Recognition of S100 beta by a designed helical minibinder

The target was S100 calcium binding protein, beta (neural), from a fish of the order Cyprinodontiformes. Its site was a largely helical, hydrophobic surface of leucine, valine, phenylalanine and cysteine side chains, bordered by polar and acidic residues.

Target sequence: MSELENAMATIIAVFQKYSEREGDKHKLKKSELKDLLHDELPDLMAHVKDQSTLDSLMESLDADGDSECNFQEFMTFVSVVTACCHEFFEHEDE

Starting sequence of the 66-residue binder: SESIEDIRKEATKLLREIHKEMKDGDDIEAIEKLIDKLEDRYDPFVVFILYLIVIIIKIIKKRRKQ

Predicted structure:
Amino acid sequence: MSELENAMATIIAVFQKYSEREGDKHKLKKSELKDLLHDELPDLMAHVKDQSTLDSLMESLDADGDSECNFQEFMTFVSVVTACCHEFFEHEDE
Amino acid sequence: SESIEDIRKEATKLLREIHKEMKDGDDIEAIEKLIDKLEDRYDPFVVFILYLIVIIIKIIKKRRKQ
């Protein structure tokens, strides 16, 4: 399995690990998103000082206003972050 | 909801400001201090995204040094 194939499979598996816990097993509710962030992004969560940050994140990911985050919304978030990181390195040699 | 392009443009602008303040030392405390300076000027969600971007950039830079 190639590195790219493994990376794609891992992103899907991480999302499903938390979305399958309760309710709609194909979407992340706020509590499941919180668990995902704490367990998968602990260094990021160490910087979160205010509960309102999680509320803002869920609201930003919740494009259709159903108070849950589907996989496409999660992938939009991943895509934005990854693209910003890549663009940073495109300008590093300036 | 903001468009993908709007989020990318805002995040890129903030990342450029952080890059100008970074030195050759990439420790997390220096980066946190720079983000803490900007925290009150920006939406908490934008700051949250900026922390994540910086963490990933540090991982990539560490991998390149190995």

All structures and outcomes described here were predicted by computation, and none was checked by experiment. Each variant was made from the best design so far, called the parent, and mutations always refer to the binder.

At the start, the binder's third helix supplied most of the interface. Its F48 and L52 lay against the hydrophobic patch around target L44, while its I53, I56 and I57 gathered around target C85. The first helix ran alongside target V80, C84, E87 and F88, and the second made a hydrogen bond to target H47.

L15M, L52V and I60F together signalled a possible loss of predicted affinity. In the third helix, binder L52 had reached target L41, L44, F77 and V81, whereas the shorter valine reached only L44 and V81. The new residues at 15 and 60 still met target F88 and F89, respectively. Poorer filling at 52 was a plausible cause, though it was not isolated.

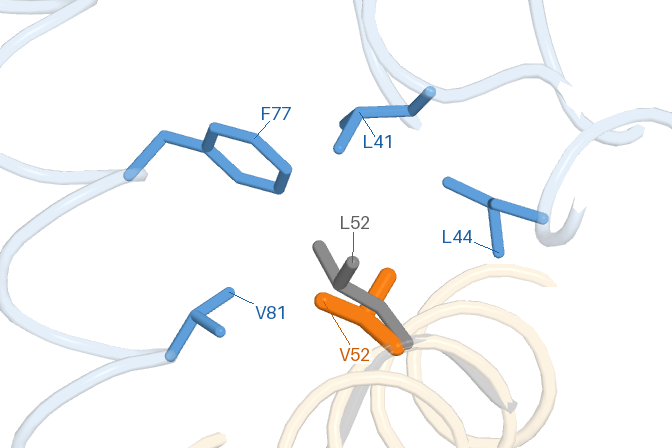
L52V beside target L41, L44, F77 and V81, with the old side chain in gray, the new one in orange and target residues in blue. These views use one predicted model apiece and draw its polar contacts as dashes; the text counts only contacts that most of the models share.

R8L and I53K in the binder were predicted to weaken binding. In the parent, R8 of the first helix formed a salt bridge with target E87, and I53 rested on target C84 and C85. The variant could not be placed reliably on the target, but leucine cannot form that bridge, and lysine would bring a charge to a nonpolar surface.

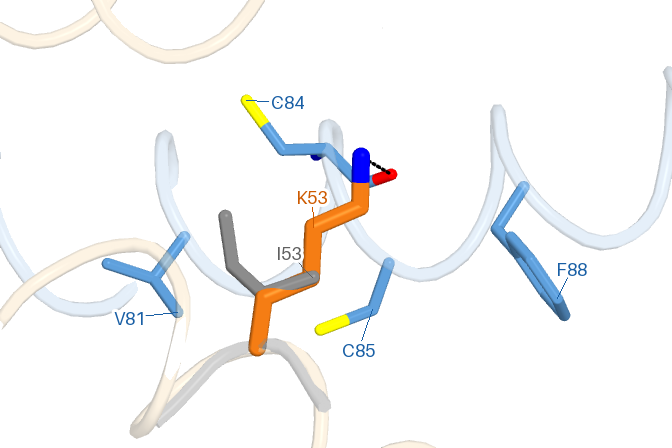
I53K with target V81, C84, C85 and F88.

Had the binder taken on I7A, L15E and L52K, the expected result would have been a large loss of binding. Binder I7 had no stable contact with the target, but L15 covered target F88 and L52 sat among hydrophobic side chains. No dependable complex emerged, so the cost of burying two new charges remained an inference.

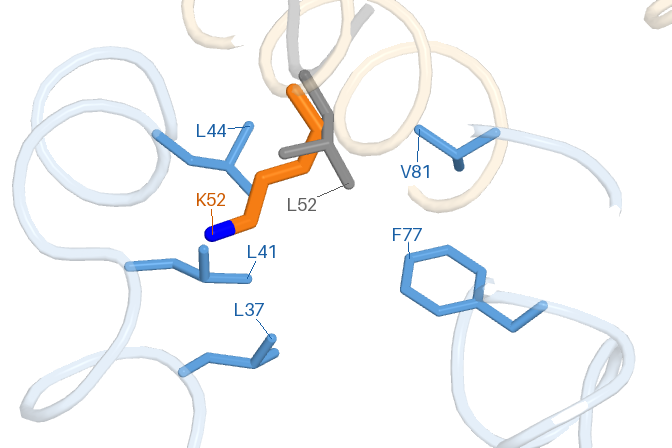
L52K, laid onto the parent's pose, among target L37, L41, L44, F77 and V81.

A11M, R16V and R64L appeared to leave the binder about as potent as the parent in predicted binding. Methionine at 11 gave the first helix a new contact with target C84. Valine at 16 gave up a hydrogen bond to target H91, and leucine at 64 lost touch with target F89. Either these contacts mattered little or the changes offset one another.

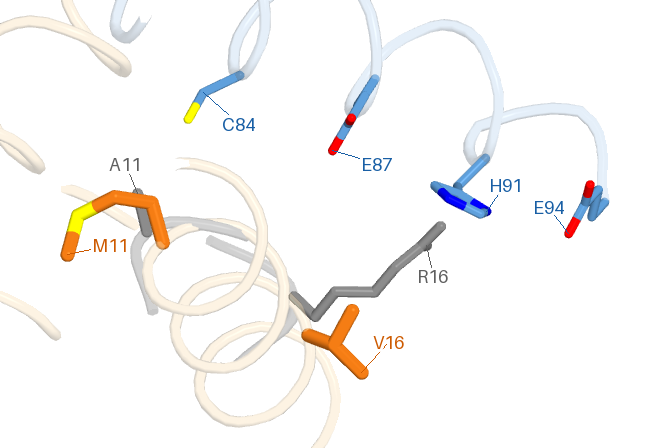
R16V and A11M near target C84, E87, H91 and E94.

With L52T and R64Y, computed affinity went down. The parent's R64 lay against target F89 at the end of the third helix, but the variant's placement was too uncertain to assign new contacts. Threonine, shorter and more polar than leucine, probably suited the hydrophobic surroundings of binder position 52 poorly.

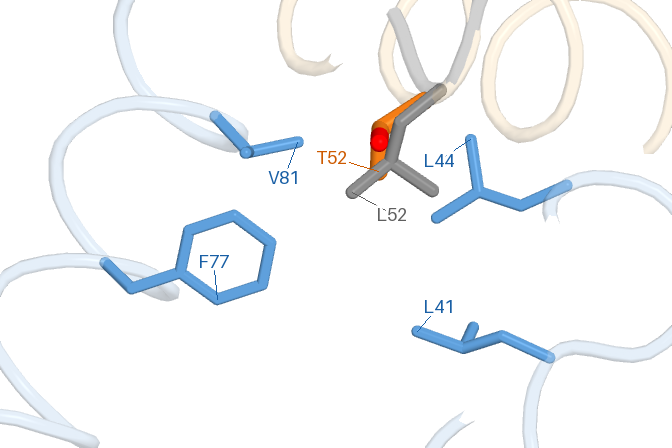
L52T with target L41, L44, F77 and V81.

Against the parent, the variant carrying R16T and I49A was predicted to be about an equally good binder. Threonine at 16 lost the hydrogen bond to target H91, and alanine at 49 only grazed target F77. Binder F45 gained contact with that ring, perhaps compensating. The bond to H91 again looked dispensable.

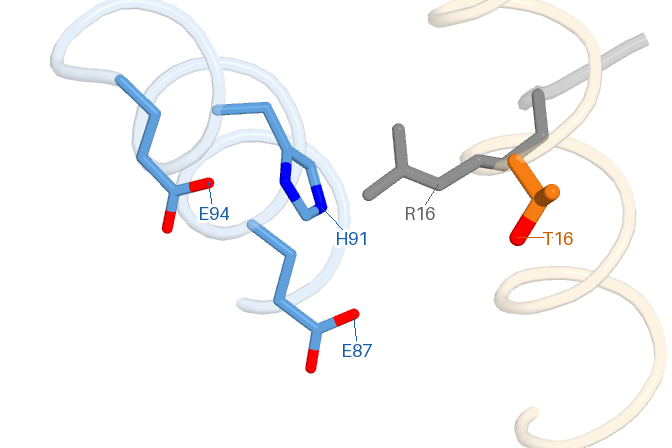
R16T near target E87, H91 and E94.

I4M and K61I signalled a possible gain in predicted affinity, and this variant became the parent. Near the start of the first helix, isoleucine had touched only target V80, while the longer, flexible methionine spread across T76, F77 and V80. Isoleucine at 61 kept the contact with target F89 without lysine's charge. Either mutation could have improved the hydrophobic fit.

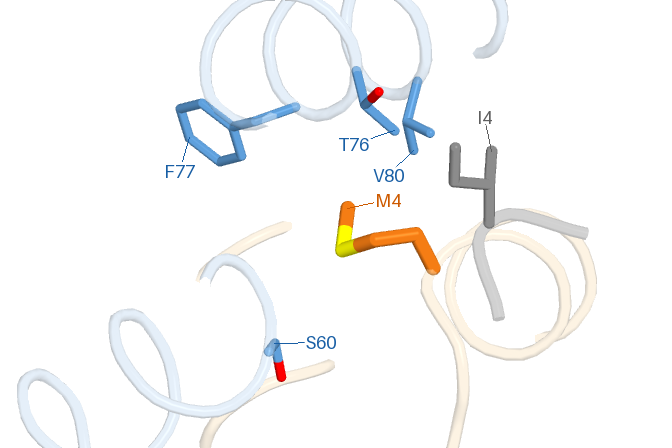
I4M with target S60, T76, F77 and V80, the old binder laid onto the new pose.

F48V and I57Y, both in the third helix, weakened modelled binding. Valine at 48 retained target L44 and L57 but fell short of V48 and T53, which phenylalanine had reached. Tyrosine at 57 stayed on target F88 and F89, leaving C85 and forming a hydrogen bond to E92. The new polar bond apparently did not repay the lost packing.

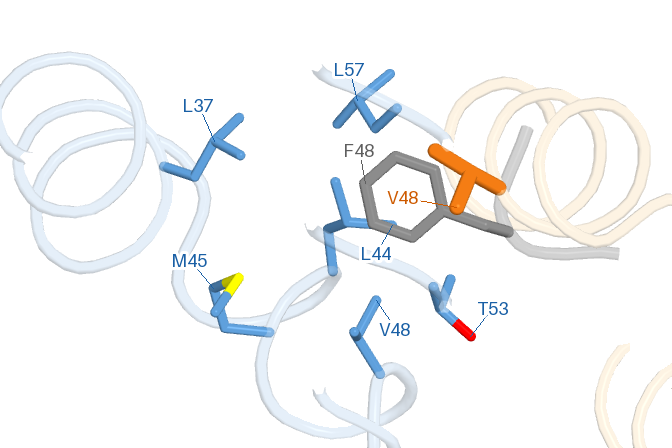
F48V among target L37, L44, M45, V48, T53 and L57.

Adopting L15Y, I49N and L52I would, by prediction, have cost the binder much of its affinity. The original residues all met hydrophobic groups, including target F88, F77 and L44, and no trustworthy arrangement was found for their replacements. Since alanine had been tolerated at 49, asparagine's polarity was a likelier problem than lost bulk, although the ring at 15 or altered branching at 52 could also have been responsible.

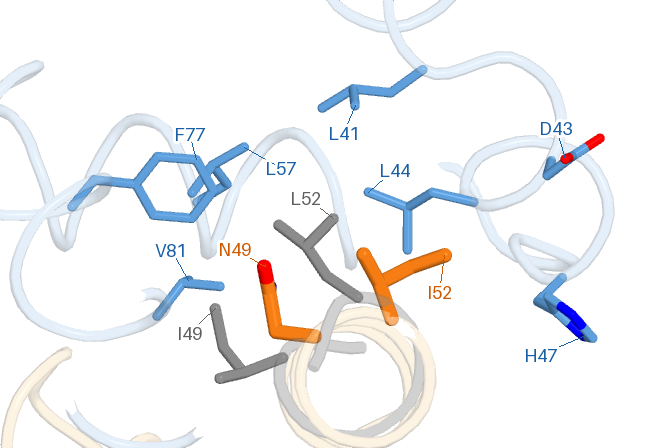
L52I and I49N, laid onto the parent's pose, near target L41, L44, L57, F77 and V81.

I53Y and I61W seemed to render the binder less potent than the parent in computed binding. Tyrosine at 53 met target C85 and F88 instead of C84 and C85, and tryptophan at 61 left target F89 for E92. The salt bridge from binder R8 to target E87 also disappeared. The two large rings may have been too bulky to preserve the earlier fit.

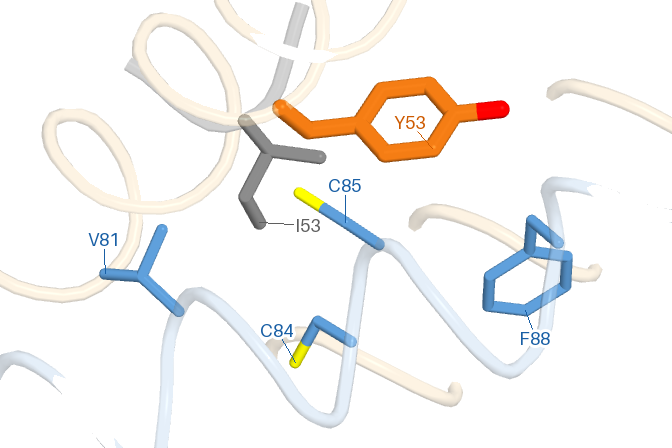
I53Y with target V81, C84, C85 and F88.

For E32L and F48Y, predicted affinity moved downward. Position 32, in the binder's second helix, only brushed target H47 before and after. Tyrosine at 48 kept target L44, V48 and T53 but lost L57, suggesting that the added hydroxyl was awkward in this mostly nonpolar patch.

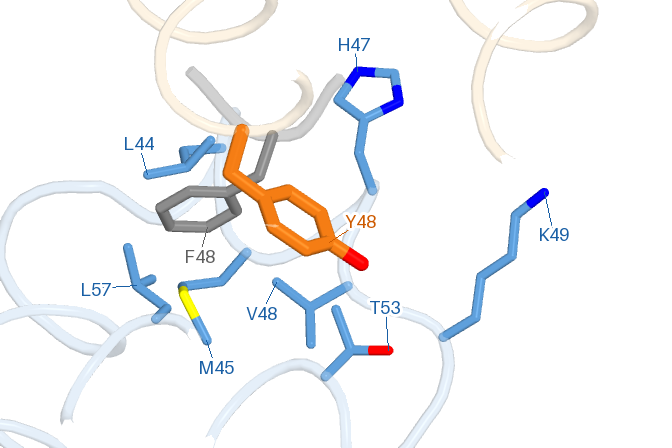
F48Y near target L44, H47, V48, T53 and L57.

Compared with the parent, the variant with R8Y, L15T, H19A and M22H was predicted to be the stronger binder, and all four mutations were carried forward. Tyrosine at 8 gave up target C84 and the salt bridge to E87, and covered T76, F77 and V80 in place of binder M4. The smaller residues at 15 and 19 stayed on target F88, with threonine also reaching C84, while histidine at loop position 22 just skimmed F88.

Binder I18 also met target F88, and binder D24 formed a backbone-to-backbone hydrogen bond with it. Smaller side chains may have let this end of the first helix settle closer, but no single mutation could be credited.

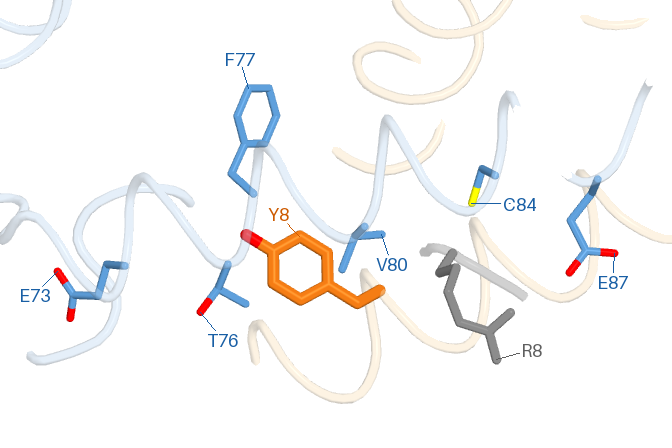
R8Y with target E73, T76, F77, V80, C84 and E87.

F45V and F48L pointed to a possible gain in computed affinity and were both retained. The two phenylalanines had spread over a broad area that included target L37, L57, L61 and F77. Valine at 45 now met target S56 and L57, and leucine at 48 met target L44 and T53. Meanwhile, binder S1 and E2 gained hydrogen bonds to target E59 and S60. The reduced local packing did not explain the gain, though removing the rings may have helped the binder's amino terminus approach.

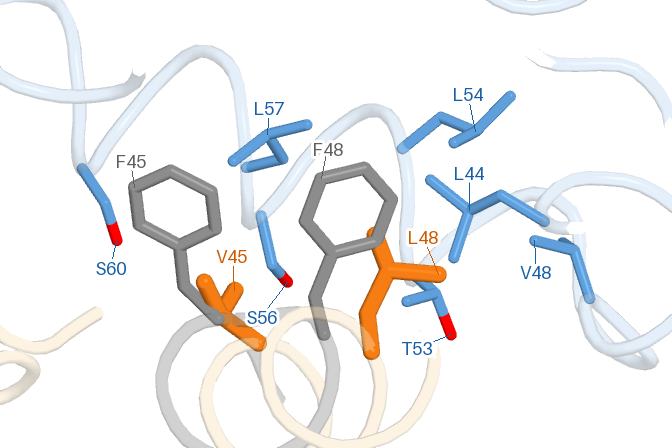
F48L and F45V near target L44, V48, T53, S56, L57 and S60.

I55S and R64L in the binder left predicted binding essentially as it was. Serine at 55 kept target D43 but lost L44, and leucine at 64 gave up both target F89 and a salt bridge to E92. These third-helix contacts seemed to contribute little, although new contacts from binder L48 to target H47 and V48 may have masked a cost.

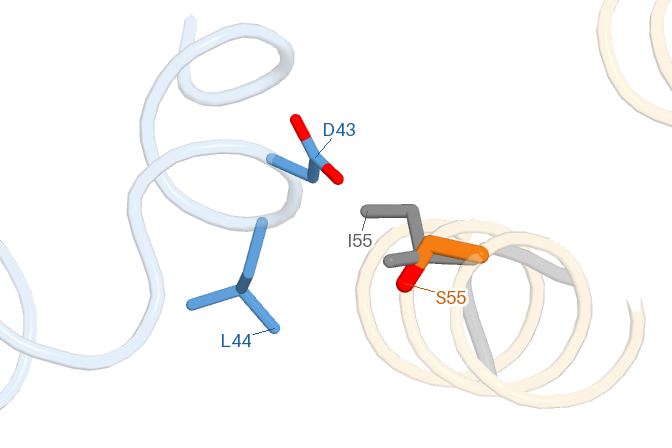
I55S beside target D43 and L44.

When the binder took on E2M, I49V and I53V, the predicted result was improved binding, and the variant became the parent. Position 2 kept its hydrogen bond to target S60, made through the backbone. Valine at 49 lightly touched target F77, V80 and V81, where isoleucine had rested on F77, and valine at 53 preserved contact with target V81, C84 and C85. Binder A19 gained target H91, and binder L48 gained target L57. The trimmed helix may have seated more comfortably, but the contacts gave no clear cause.

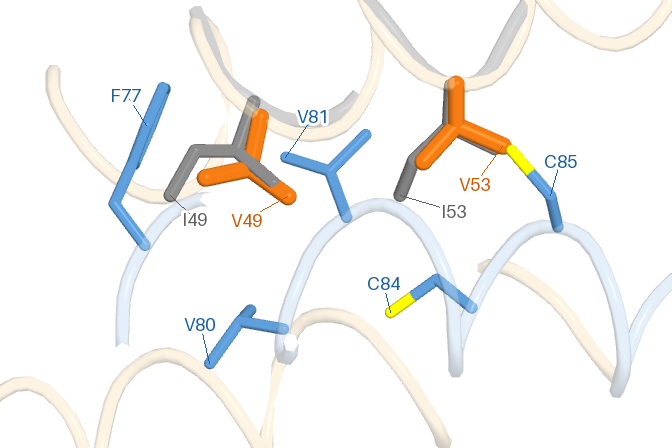
I53V and I49V with target F77, V80, V81, C84 and C85.

P44M, L48D and R64L were expected to make the binder far less potent at binding than the parent. Aspartate at 48 left target L44 and L57 and formed a hydrogen bond to S56. Methionine at 44 lost proline's contact with target T53, while position 64 stayed on target F89. The whole binder shifted, and its M4 lost target T76 and F77. As R64L had appeared in neutral variants, the charge at 48 was the leading suspect.

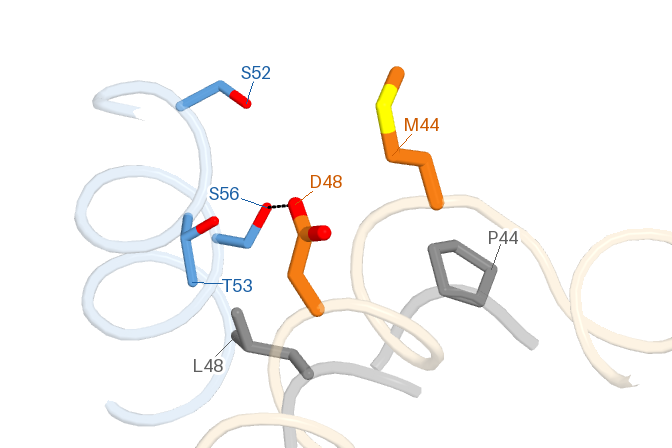
L48D and P44M near target S52, T53 and S56, the old binder laid onto the new pose.

With K20R, L48R, I56T and I60V, modelled affinity fell sharply. Arginine at 48 lay against target V48 and T53, losing leucine's contacts with L44 and L57. Binder positions 56 and 60 still met target C85 and F89, respectively, and arginine at 20 scarcely reached target E92. Charge of either sign thus seemed unwelcome at 48, though the polar threonine at 56 may have added to the loss.

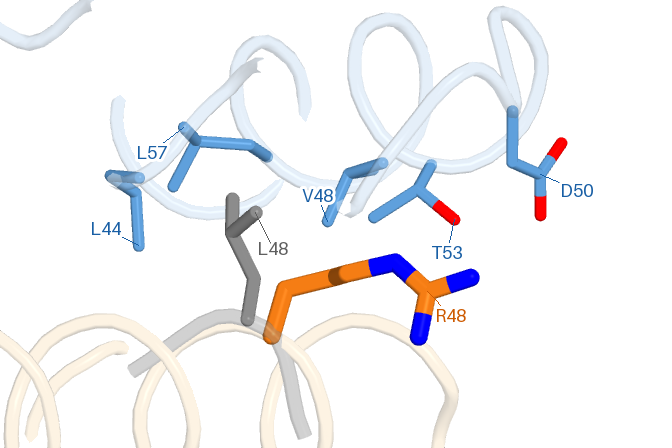
L48R with target L44, V48, D50, T53 and L57.

Relative to the parent, the T12K, E21A and P44E variant was predicted to bind about equally well. At the start of the third helix, glutamate at 44 formed hydrogen bonds to target T53 and S56, where proline had simply touched T53. Binder position 12 remained against target E87, and position 21 stayed out of contact. The new bonds may only have replaced those these polar groups would make with water.

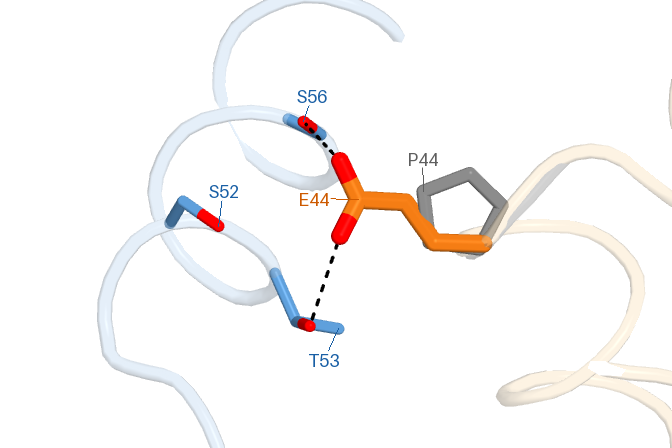
P44E beside target S52, T53 and S56.

R16A, K23P, E39N and P44E signalled little or no change in predicted affinity. Glutamate at 44 again bonded to target T53 and S56, and proline at loop position 23 grazed target F88. The mutations at 16 and 39 removed salt bridges to target E87 and K49, respectively. These polar interactions were probably either modest or mutually offsetting.

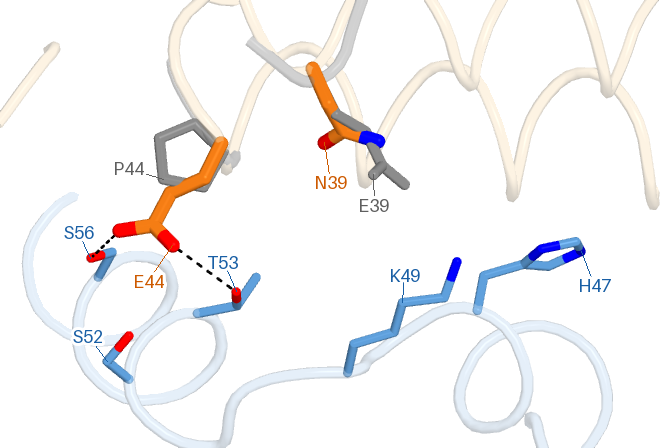
P44E and E39N near target H47, K49, S52, T53 and S56.

The best design overall was the variant that had introduced E2M, I49V and I53V, which also inherited I4M, R8Y, L15T, H19A, M22H, F45V, L48 from F48L, and K61I. It was predicted to bind far better than the starting design, and its interface was modelled with confidence.

Final binder sequence: SMSMEDIYKEATKLTREIAKEHKDGDDIEAIEKLIDKLEDRYDPVVVLVLYLVVIIIKIIIKRRKQ

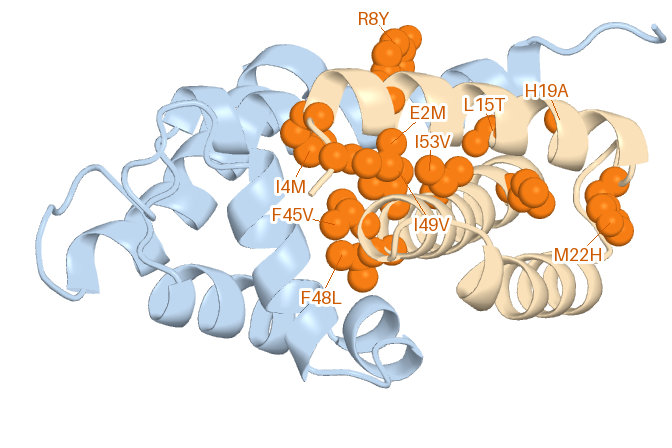
The whole final complex, with the target in pale blue, the binder in pale orange and side chains that differ from the start as orange spheres.

For this target, the predictions favored a continuous face of moderately sized aliphatic side chains on the binder's third helix. Leucine at 52 served the patch of target L41, L44, F77 and V81, and every variant that replaced it fared worse, though always alongside other mutations. Leucine at 48 suited target L44, T53 and L57. Valines sufficed at binder positions 45, 49 and 53, while isoleucines at 56, 57, 60 and 61 covered target C85, F88 and F89. On the first helix, the favored combination placed methionine at 4 and tyrosine at 8 near target V80, with small residues at 15 and 19 over target F88.

The predictions disfavored variants with charge at binder positions 48, 52 or 53, a shorter or beta-branched residue at 52, or tyrosine at 48, 53 or 57. Variants that added or removed polar bonds at the rim, through binder positions 16, 39, 44 and 64, changed little so long as the hydrophobic center was preserved. Predicted affinity seemed to depend more on how well the nonpolar side chains fitted together than on their size.